# Designing a minibinder against the LTD domain of IFA-1

The target was the lamin tail domain (LTD) of IFA-1, an intermediate filament protein from Caenorhabditis elegans. The site centred on a strand near the domain's N terminus, together with the loops at either end and side chains from nearby strands.

Target sequence: SRQSFQRSAKGNVSIHEASPDGKFIVLQNTHRAKDEAIGEWKLKRRIDGKRENVYTLPRDFVLRAGKTLKIFARNQGVASPPDQLVYDAEDSFGSGNNVQTILFNKEGEERATHIQRQ

Starting binder, 73 residues: MKGKELNVVFDDKVVFARLVRVEEDDDYVTLYFKVLDDPKDPDKTITNETPDGSIFVLVNGEIKELPLEEVLQ

Co-folded model of the target and the binder:
């Protein structure tokens, strides 16, 4: 892989990985002891500034301290809560040359970003 | 080398941040920064993941690319 990536997070939940082909996204709670309630938060994926795919986390979901959550696109993996979930709307979150994945809280505020550049 | 403070270019914006962690694997060097100039979000972090660990910074009004060895100084 010869791509470059930038990430930002306003707190303990980050977008650790957002696969270029759109097959999965990985969220990580980077705090050693503090759990994060992220139920109903939304992931939005923008492809070359235009297309947008949206995934909403289950109600009452908690990402435990130090844990990751892998969210597969449809048919790309198996659900195994709380560690693995499936976005069952499409077989991909989308792919392109410039891909932005953004995590929003319930209030619509941006909490984390993942930026892929070709 | 913890503690270096830089005006890092992130997503076409400039963010004042302190280097707090460096990770290397076979393909990438990942630089972790704590953001210092966002009082609304005091826990804000950014990361930069590239094959060689270089980053773009603002120095004296000019954007420069710093190689990893200069970032670690």
């Amino acid at each position: 892989s010869r791509q470059s990536f930038q990430r930002s997070a306003k707190g303990n939940v980050s977008i650790h990985e957002a696969s270029p082909d759109g097959k999965f996204i990985v969220l990580q709670n980077t705090h050693r002891a503090k759990d994060e309630a992220i139920g109903e938060w939304k992931l939005k994926r923008r492809i070359d500034g235009k297309r947008e795919n949206v995934y909403t986390l289950p109600r009452d979901f908690v990402l435990r301290a130090g844990k990751t959550l892998k969210i597969f696109a449809r048919n790309q993996g198996v659900a195994s809560p709380p560690d693995q979930l499936v976005y069952d709307a499409e077989d991909s979150f989308g792919s392109g040359n410039n891909v932005q994945t953004i995590l929003f809280n319930k209030e619509g505020e941006e909490r984390a970003t993942h930026i892929q550049r070709q | 080398m913890k503690g270096k403070e830089l005006n890092v270019v992130f997503d076409d914006k400039v963010v004042f941040a302190r280097l707090v962690r460096v990770e290397e694997d076979d393909d990438y060097v990942t630089l972790y920064f704590k953001v210092l100039d966002d009082p609304k979000d005091p826990d804000k972090t950014i990361t930069n993941e590239t094959p060689d660990g270089s980053i773009f910074v603002l120095v004296n009004g000019e954007i420069k690319e710093l190689p990893l060895e200069e970032v670690l100084q």

In the starting design, the binder's fourth strand paired with that target strand, with Thr45, Thr47 and Glu49 making backbone hydrogen bonds to target Ala9, Arg7 and Phe5, respectively. Binder Phe10 lay against target Gln6, Arg7, Ser8 and Ile115, while binder Asp11 and Asp12 formed salt bridges with target Arg117.

Each variant was made from, and compared with, the best binder so far, here called the baseline. All structures and changes in binding were predicted by a computational model, and none was observed in an experiment.

## The paired strand and its neighbouring loops

The first variant combined Val9 to Ile in the first strand with Thr47 to Ser in the fourth, and the modelled interface improved greatly. Position 9 kept its backbone hydrogen bond to target Gln6. Ser47 retained the backbone and side-chain hydrogen bonds to target Arg7 but, lacking threonine's methyl group, no longer packed against it. These contacts did not explain so large a gain, and neither substitution could be credited alone. Both entered the baseline.

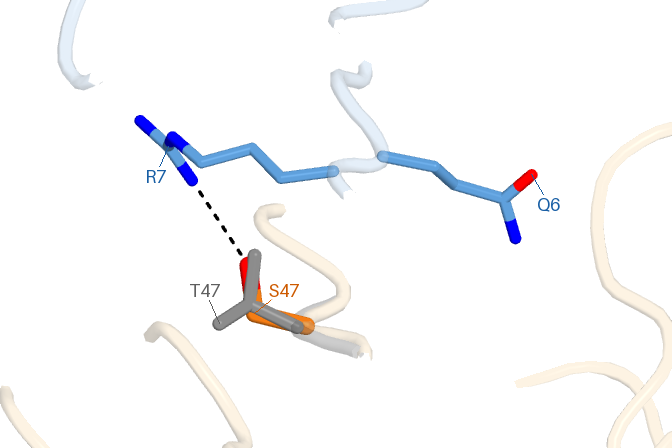
Thr47 to Ser beside target Gln6 and Arg7, with the old side chain in gray, the new one in orange and target residues in blue. These views use one predicted model apiece and draw its polar contacts as dashes; the text goes by what most predictions agree on, which may be fewer bonds.

With Asp11 to Asn and Ser47 to Thr together, the modelled interface deteriorated. In the loop after the first strand, Asn11 still contacted target Gln6 and Ile115, but its neutral amide offered target Arg117 a hydrogen bond in place of a salt bridge. Thr47 added a hydrogen bond to the backbone of target Arg7. Elsewhere, binder Asp41 lost its salt bridge to target Lys10, and binder Pro51 left target Arg2. The combined losses may have been responsible, and the baseline stood.

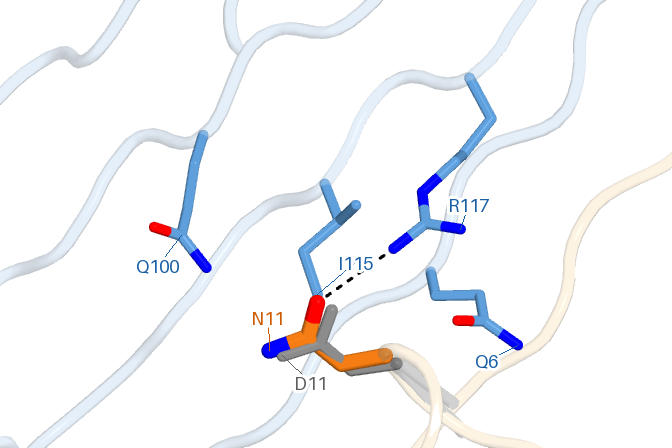
Asp11 to Asn, with target Gln6, Gln100, Ile115 and Arg117.

Ser47 to His, made alone, caused the modelled interface to deteriorate sharply. Histidine preserved the hydrogen bonds to target Arg7 and packed against it, and new polar contacts appeared elsewhere, although binder Lys44 came close to the similarly charged target Lys10. That repulsion, or a poor fit for a ring on the paired strand, may have contributed, but the contacts gave no clear explanation. Ser47 stayed.

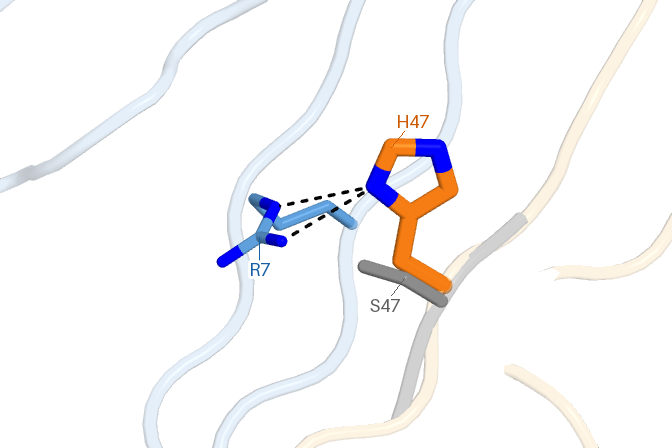
Ser47 to His next to target Arg7.

The next variant paired Asp11 to Asn with Asp41 to His, and the modelled interface improved. Asn11 again traded the salt bridge with target Arg117 for a hydrogen bond. His41, in the loop before the fourth strand, rested against target Lys10 without the aspartate's salt bridge. Exposed charge pairs can yield little once the cost of shedding water is paid, which might explain why largely neutral side chains served here. Their separate effects were unknown, and both were carried forward.

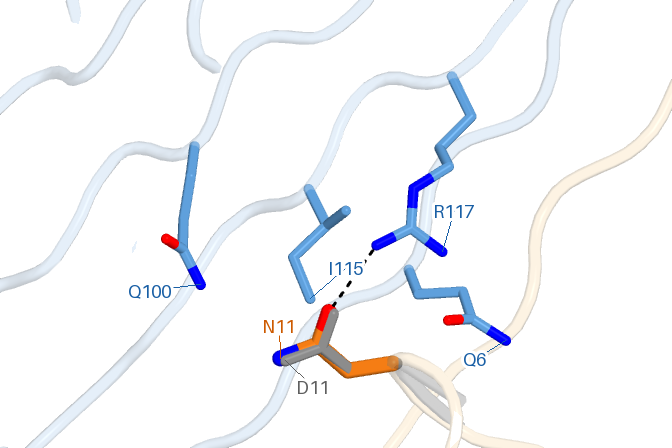
Asp11 to Asn among target Gln6, Gln100, Ile115 and Arg117.

Tyr32 to Phe and Glu49 to Lys left the modelled interface about the same. Position 32, in the third strand, went from no steady contact to grazing target Arg7. Lys49 gave up the salt bridge to that arginine but held its backbone pairing and packing with target Phe5. Binder Asp52, Ser54 and Glu65 gained polar contacts with target Arg2, possibly offsetting any cost of the charge reversal. Neither substitution was kept.

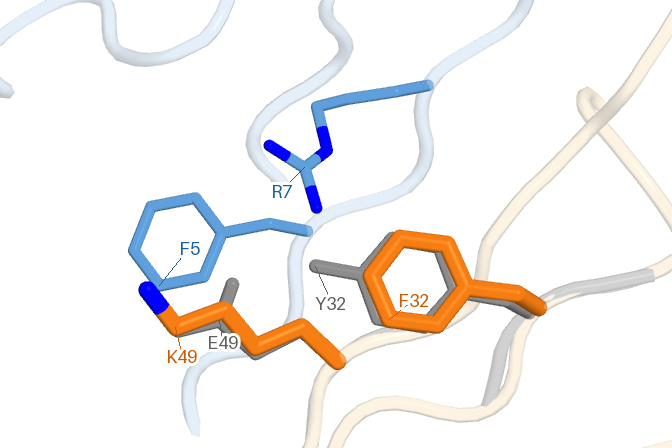
Glu49 to Lys and Tyr32 to Phe, with target Phe5 and Arg7.

Changing His41 to Asn made no appreciable difference to the modelled interface. The smaller amide lay against target Lys10 as the ring had, suggesting that this contact did not require histidine. Binder Pro51, Asp52 and Ser54 picked up contacts with target Arg2 without evident benefit, and His41 remained.

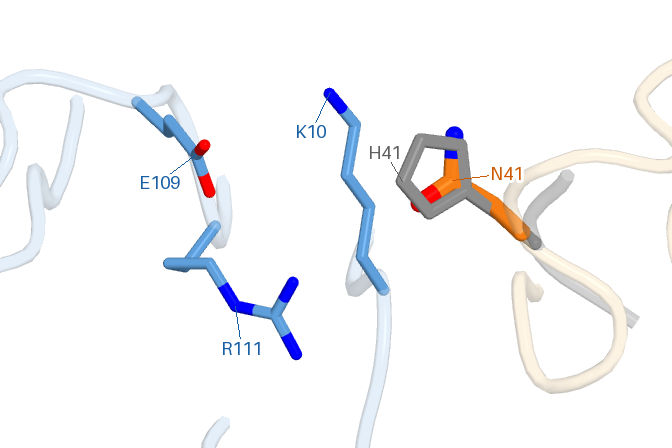
His41 to Asn near target Lys10, Glu109 and Arg111.

After Asn48 to Phe, the modelled interface deteriorated severely. Asn48, on the paired strand, had hydrogen-bonded to target Gln6. The variant could not be placed reliably on the target, so its contacts were unknown. A bulky ring unable to make that hydrogen bond plausibly disturbed the fit between the strands. The substitution was dropped.

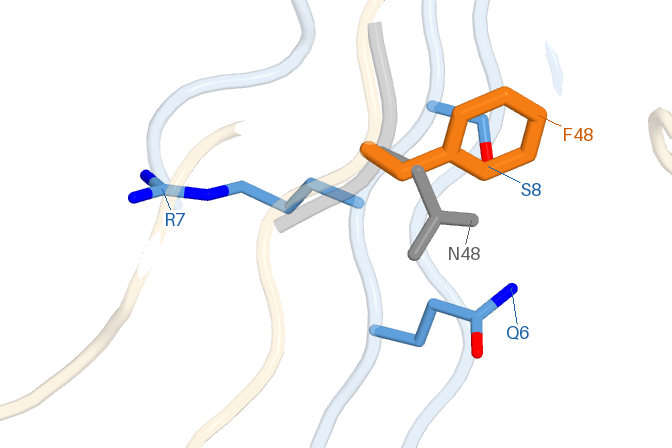
Asn48 to Phe with target Gln6, Arg7 and Ser8, the old binder overlaid on the new pose.

A variant carrying Lys44 to Arg and Ser47 to Thr left the modelled interface essentially unchanged. Arg44, just before the fourth strand, stayed against target Lys10 and added a hydrogen bond to target Ser8. Thr47 gained packing and further hydrogen bonding with target Arg7, while binder Glu49 lost its salt bridge to that residue. Gains and losses may have cancelled, and the baseline was retained.

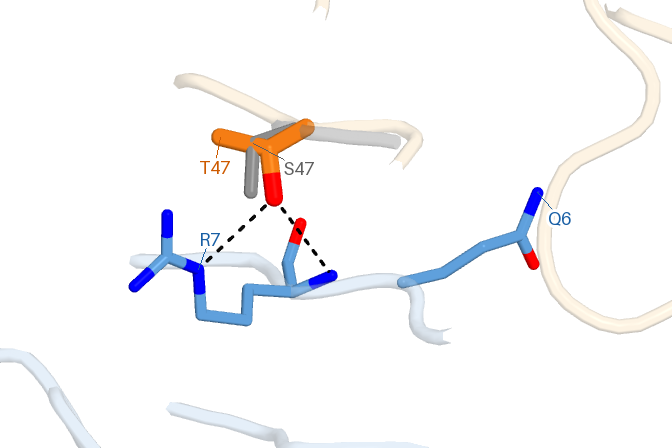
Ser47 to Thr beside target Gln6 and Arg7.

With Glu49 to Val, the modelled interface held steady. Valine, whose branched side chain suits strands, maintained the backbone pairing and packing with target Phe5 but could not form the salt bridge to target Arg7. Binder Tyr32 hydrogen-bonded to that arginine instead, and binder Tyr28 came away from target Phe5. The charge at position 49 appeared dispensable, though valine was not adopted.

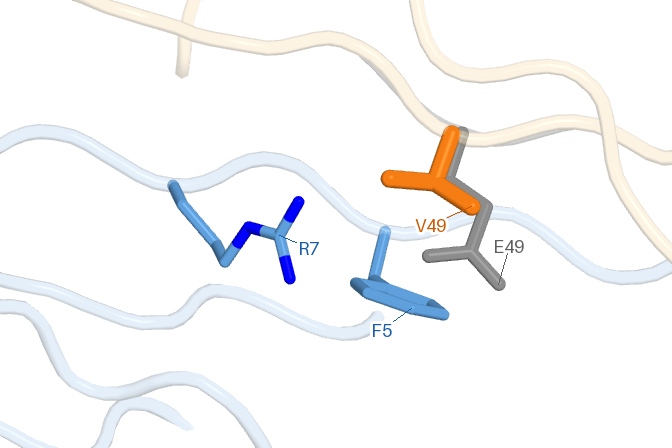
Glu49 to Val, with target Phe5 and Arg7.

## Around target Ser8 and Lys10

His41 to Glu together with Lys44 to Arg produced a modelled interface on a par with the baseline. Glu41 remained against target Lys10 and formed a salt bridge with target Arg111. Arg44 hydrogen-bonded to target Ser8 but lost the packing that lysine had made with target Lys10. The added polar contacts brought no net gain, and the pair was set aside.

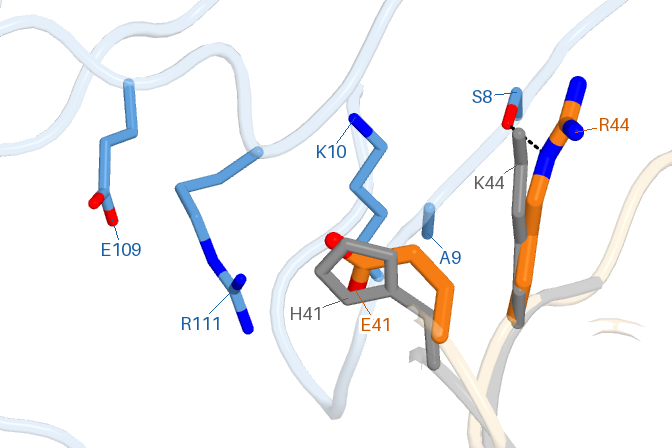
Lys44 to Arg and His41 to Glu, with target Ser8, Ala9, Lys10, Glu109 and Arg111.

When Asp43 to Trp was combined with Ser47 to Tyr, the modelled interface deteriorated. Loop residue Asp43 had only brushed the target, whereas tryptophan spread across target Ser8, Ala9, Lys10, Glu110, Ala112 and Thr113. Tyr47 kept the backbone pairing with target Arg7 but replaced the side-chain hydrogen bond with packing. Binder Asn11 lost its bonds to target Gln6 and Arg117, and binder Asp12 lost its salt bridge. The wider contact seemed to come at the expense of existing polar interactions, though neither ring could be blamed alone. Both were discarded.

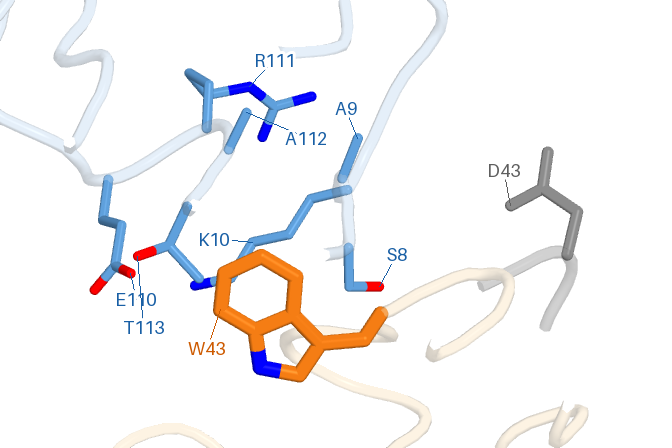
Asp43 to Trp with target Ser8 through Lys10 and Glu110 through Thr113, the old binder overlaid on the new pose.

Phe10 to Ser with His41 to Trp also made the modelled interface deteriorate. The phenyl ring on the first strand had covered target Gln6, Arg7, Ser8 and Ile115, and serine scarcely reached even Gln6. Binder Asn11 and Asn48 lost hydrogen bonds to target Arg117 and Gln6, respectively, while Trp41 lay against target Arg111 as well as Lys10. Removal of the central ring was a likely cause, although it was not tested separately. The baseline did not change.

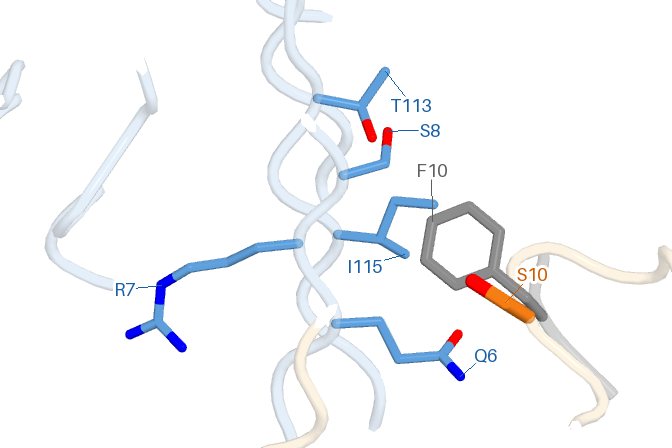
Phe10 to Ser, facing target Gln6, Arg7, Ser8, Thr113 and Ile115.

On its own, Ser47 to Thr left the modelled interface much as it was. Threonine again added packing and hydrogen bonding with target Arg7, and binder Glu49 again lost its salt bridge there. Serine was kept, but the two small hydroxyl side chains looked interchangeable in this background. That hinted, without proving it, that Ile9 had mattered in the first variant.

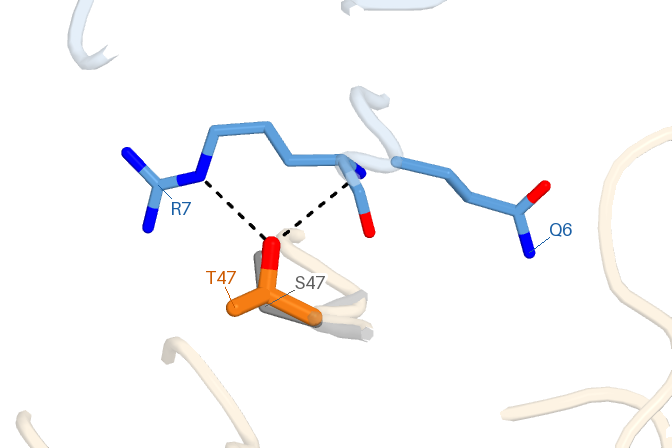
Ser47 to Thr, shown with target Gln6 and Arg7.

Lys44 to Arg was then made alone, and the modelled interface improved slightly. Arginine preserved the positive charge and the packing against target Lys10 while adding a hydrogen bond to target Ser8, a role that suits its long side chain and guanidinium group. Binder Pro51, Asp52 and Ser54 also engaged target Arg2. The new bond may have helped, but only modestly, since the paired variants containing Arg44 had shown no gain. Arg44 joined the baseline.

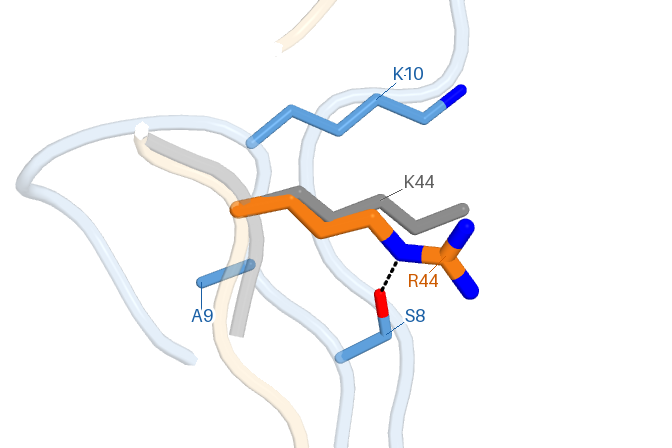
Lys44 to Arg alongside target Ser8, Ala9 and Lys10.

## Around target Arg117, Arg7 and Arg2

Following Asp12 to Val, the modelled interface deteriorated. In this baseline the loop aspartate made only glancing contact with target Arg117, as did valine. Farther away, binder Asp52, Ser54 and Glu65 lost their contacts with target Arg2, which met binder Asp27 instead. The local contacts did not account for the result, but this rearrangement or a hydrophobic group in a polar loop might have. Asp12 was retained.

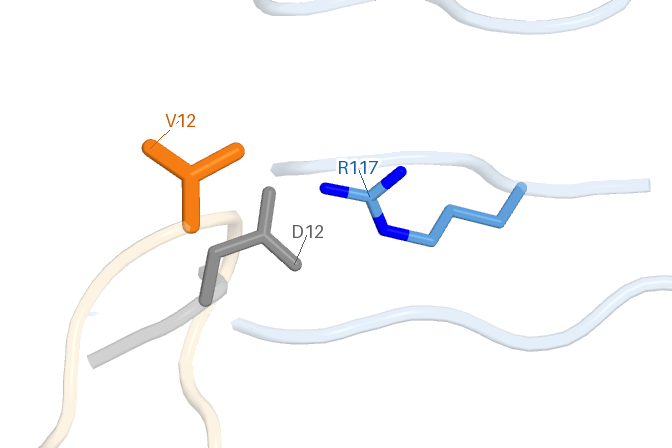
Asp12 to Val near target Arg117.

Glu49 to Met gave a modelled interface comparable to the baseline. Like lysine and valine before it, methionine kept the backbone pairing and packing with target Phe5 while forgoing the salt bridge to target Arg7, which gained a hydrogen bond with binder Tyr32. Pairing and packing thus seemed to count for more than charge here. Glu49 stayed in place.

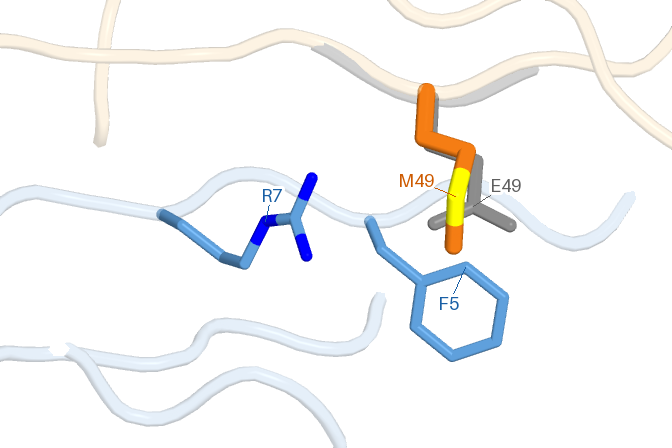
Glu49 to Met beside target Phe5 and Arg7.

With Asn11 to Asp and His41 to Glu, the modelled interface deteriorated. Both residues kept their earlier contacts and added salt bridges, Asp11 to target Arg117 and Glu41 to target Arg111. Meanwhile target Arg2 again exchanged binder Asp52, Ser54 and Glu65 for binder Asp27. The result mirrored the earlier gain from removing both acids, suggesting that acids at positions 11 and 41 together cost more than their salt bridges returned. The variant was not adopted.

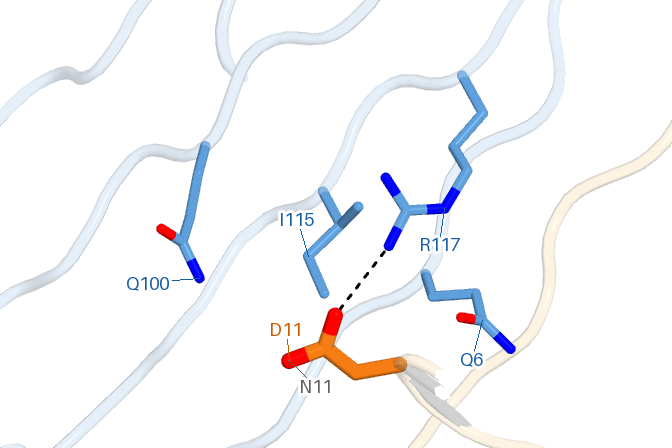
Asn11 to Asp, with target Gln6, Gln100, Ile115 and Arg117.

## The whole interface

The best design overall was the variant that added Lys44 to Arg to the earlier Val9 to Ile, Asp11 to Asn, Asp41 to His and Thr47 to Ser. Its modelled interface was greatly improved over the start and was predicted with confidence.

Final binder: MKGKELNVIFNDKVVFARLVRVEEDDDYVTLYFKVLDDPKHPDRTISNETPDGSIFVLVNGEIKELPLEEVLQ

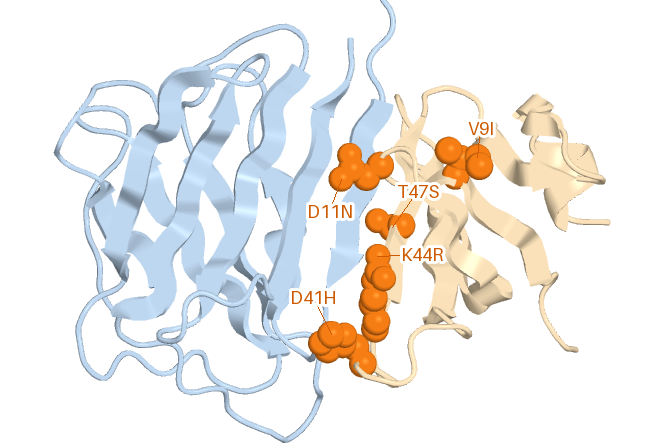
The final complex, with the target in pale blue, the binder in pale orange and side chains that differ from the start as orange spheres.

The predictions favored a binder whose positions 45, 47 and 49 paired through the backbone with target Ala9, Arg7 and Phe5. Along that strand they preferred a small hydroxyl side chain at 47 and asparagine over phenylalanine at 48, facing target Gln6. Position 49 accepted acidic, basic or hydrophobic side chains that packed against target Phe5. On the binder's first strand, the favored design had isoleucine at 9 and an aromatic ring at 10, spanning the target strand and target Ile115.

In the binder's loops, the predictions favored asparagine at 11 together with histidine or asparagine at 41, aspartate over valine at 12 and, by a small margin, arginine at 44 reaching target Ser8. They disfavored rings at 47 or 48, acids at both 11 and 41, and the variant that gave up Phe10. Extra salt bridges or a broader contact patch were not enough to improve predicted binding, particularly when hydrogen bonds around target Gln6 were lost.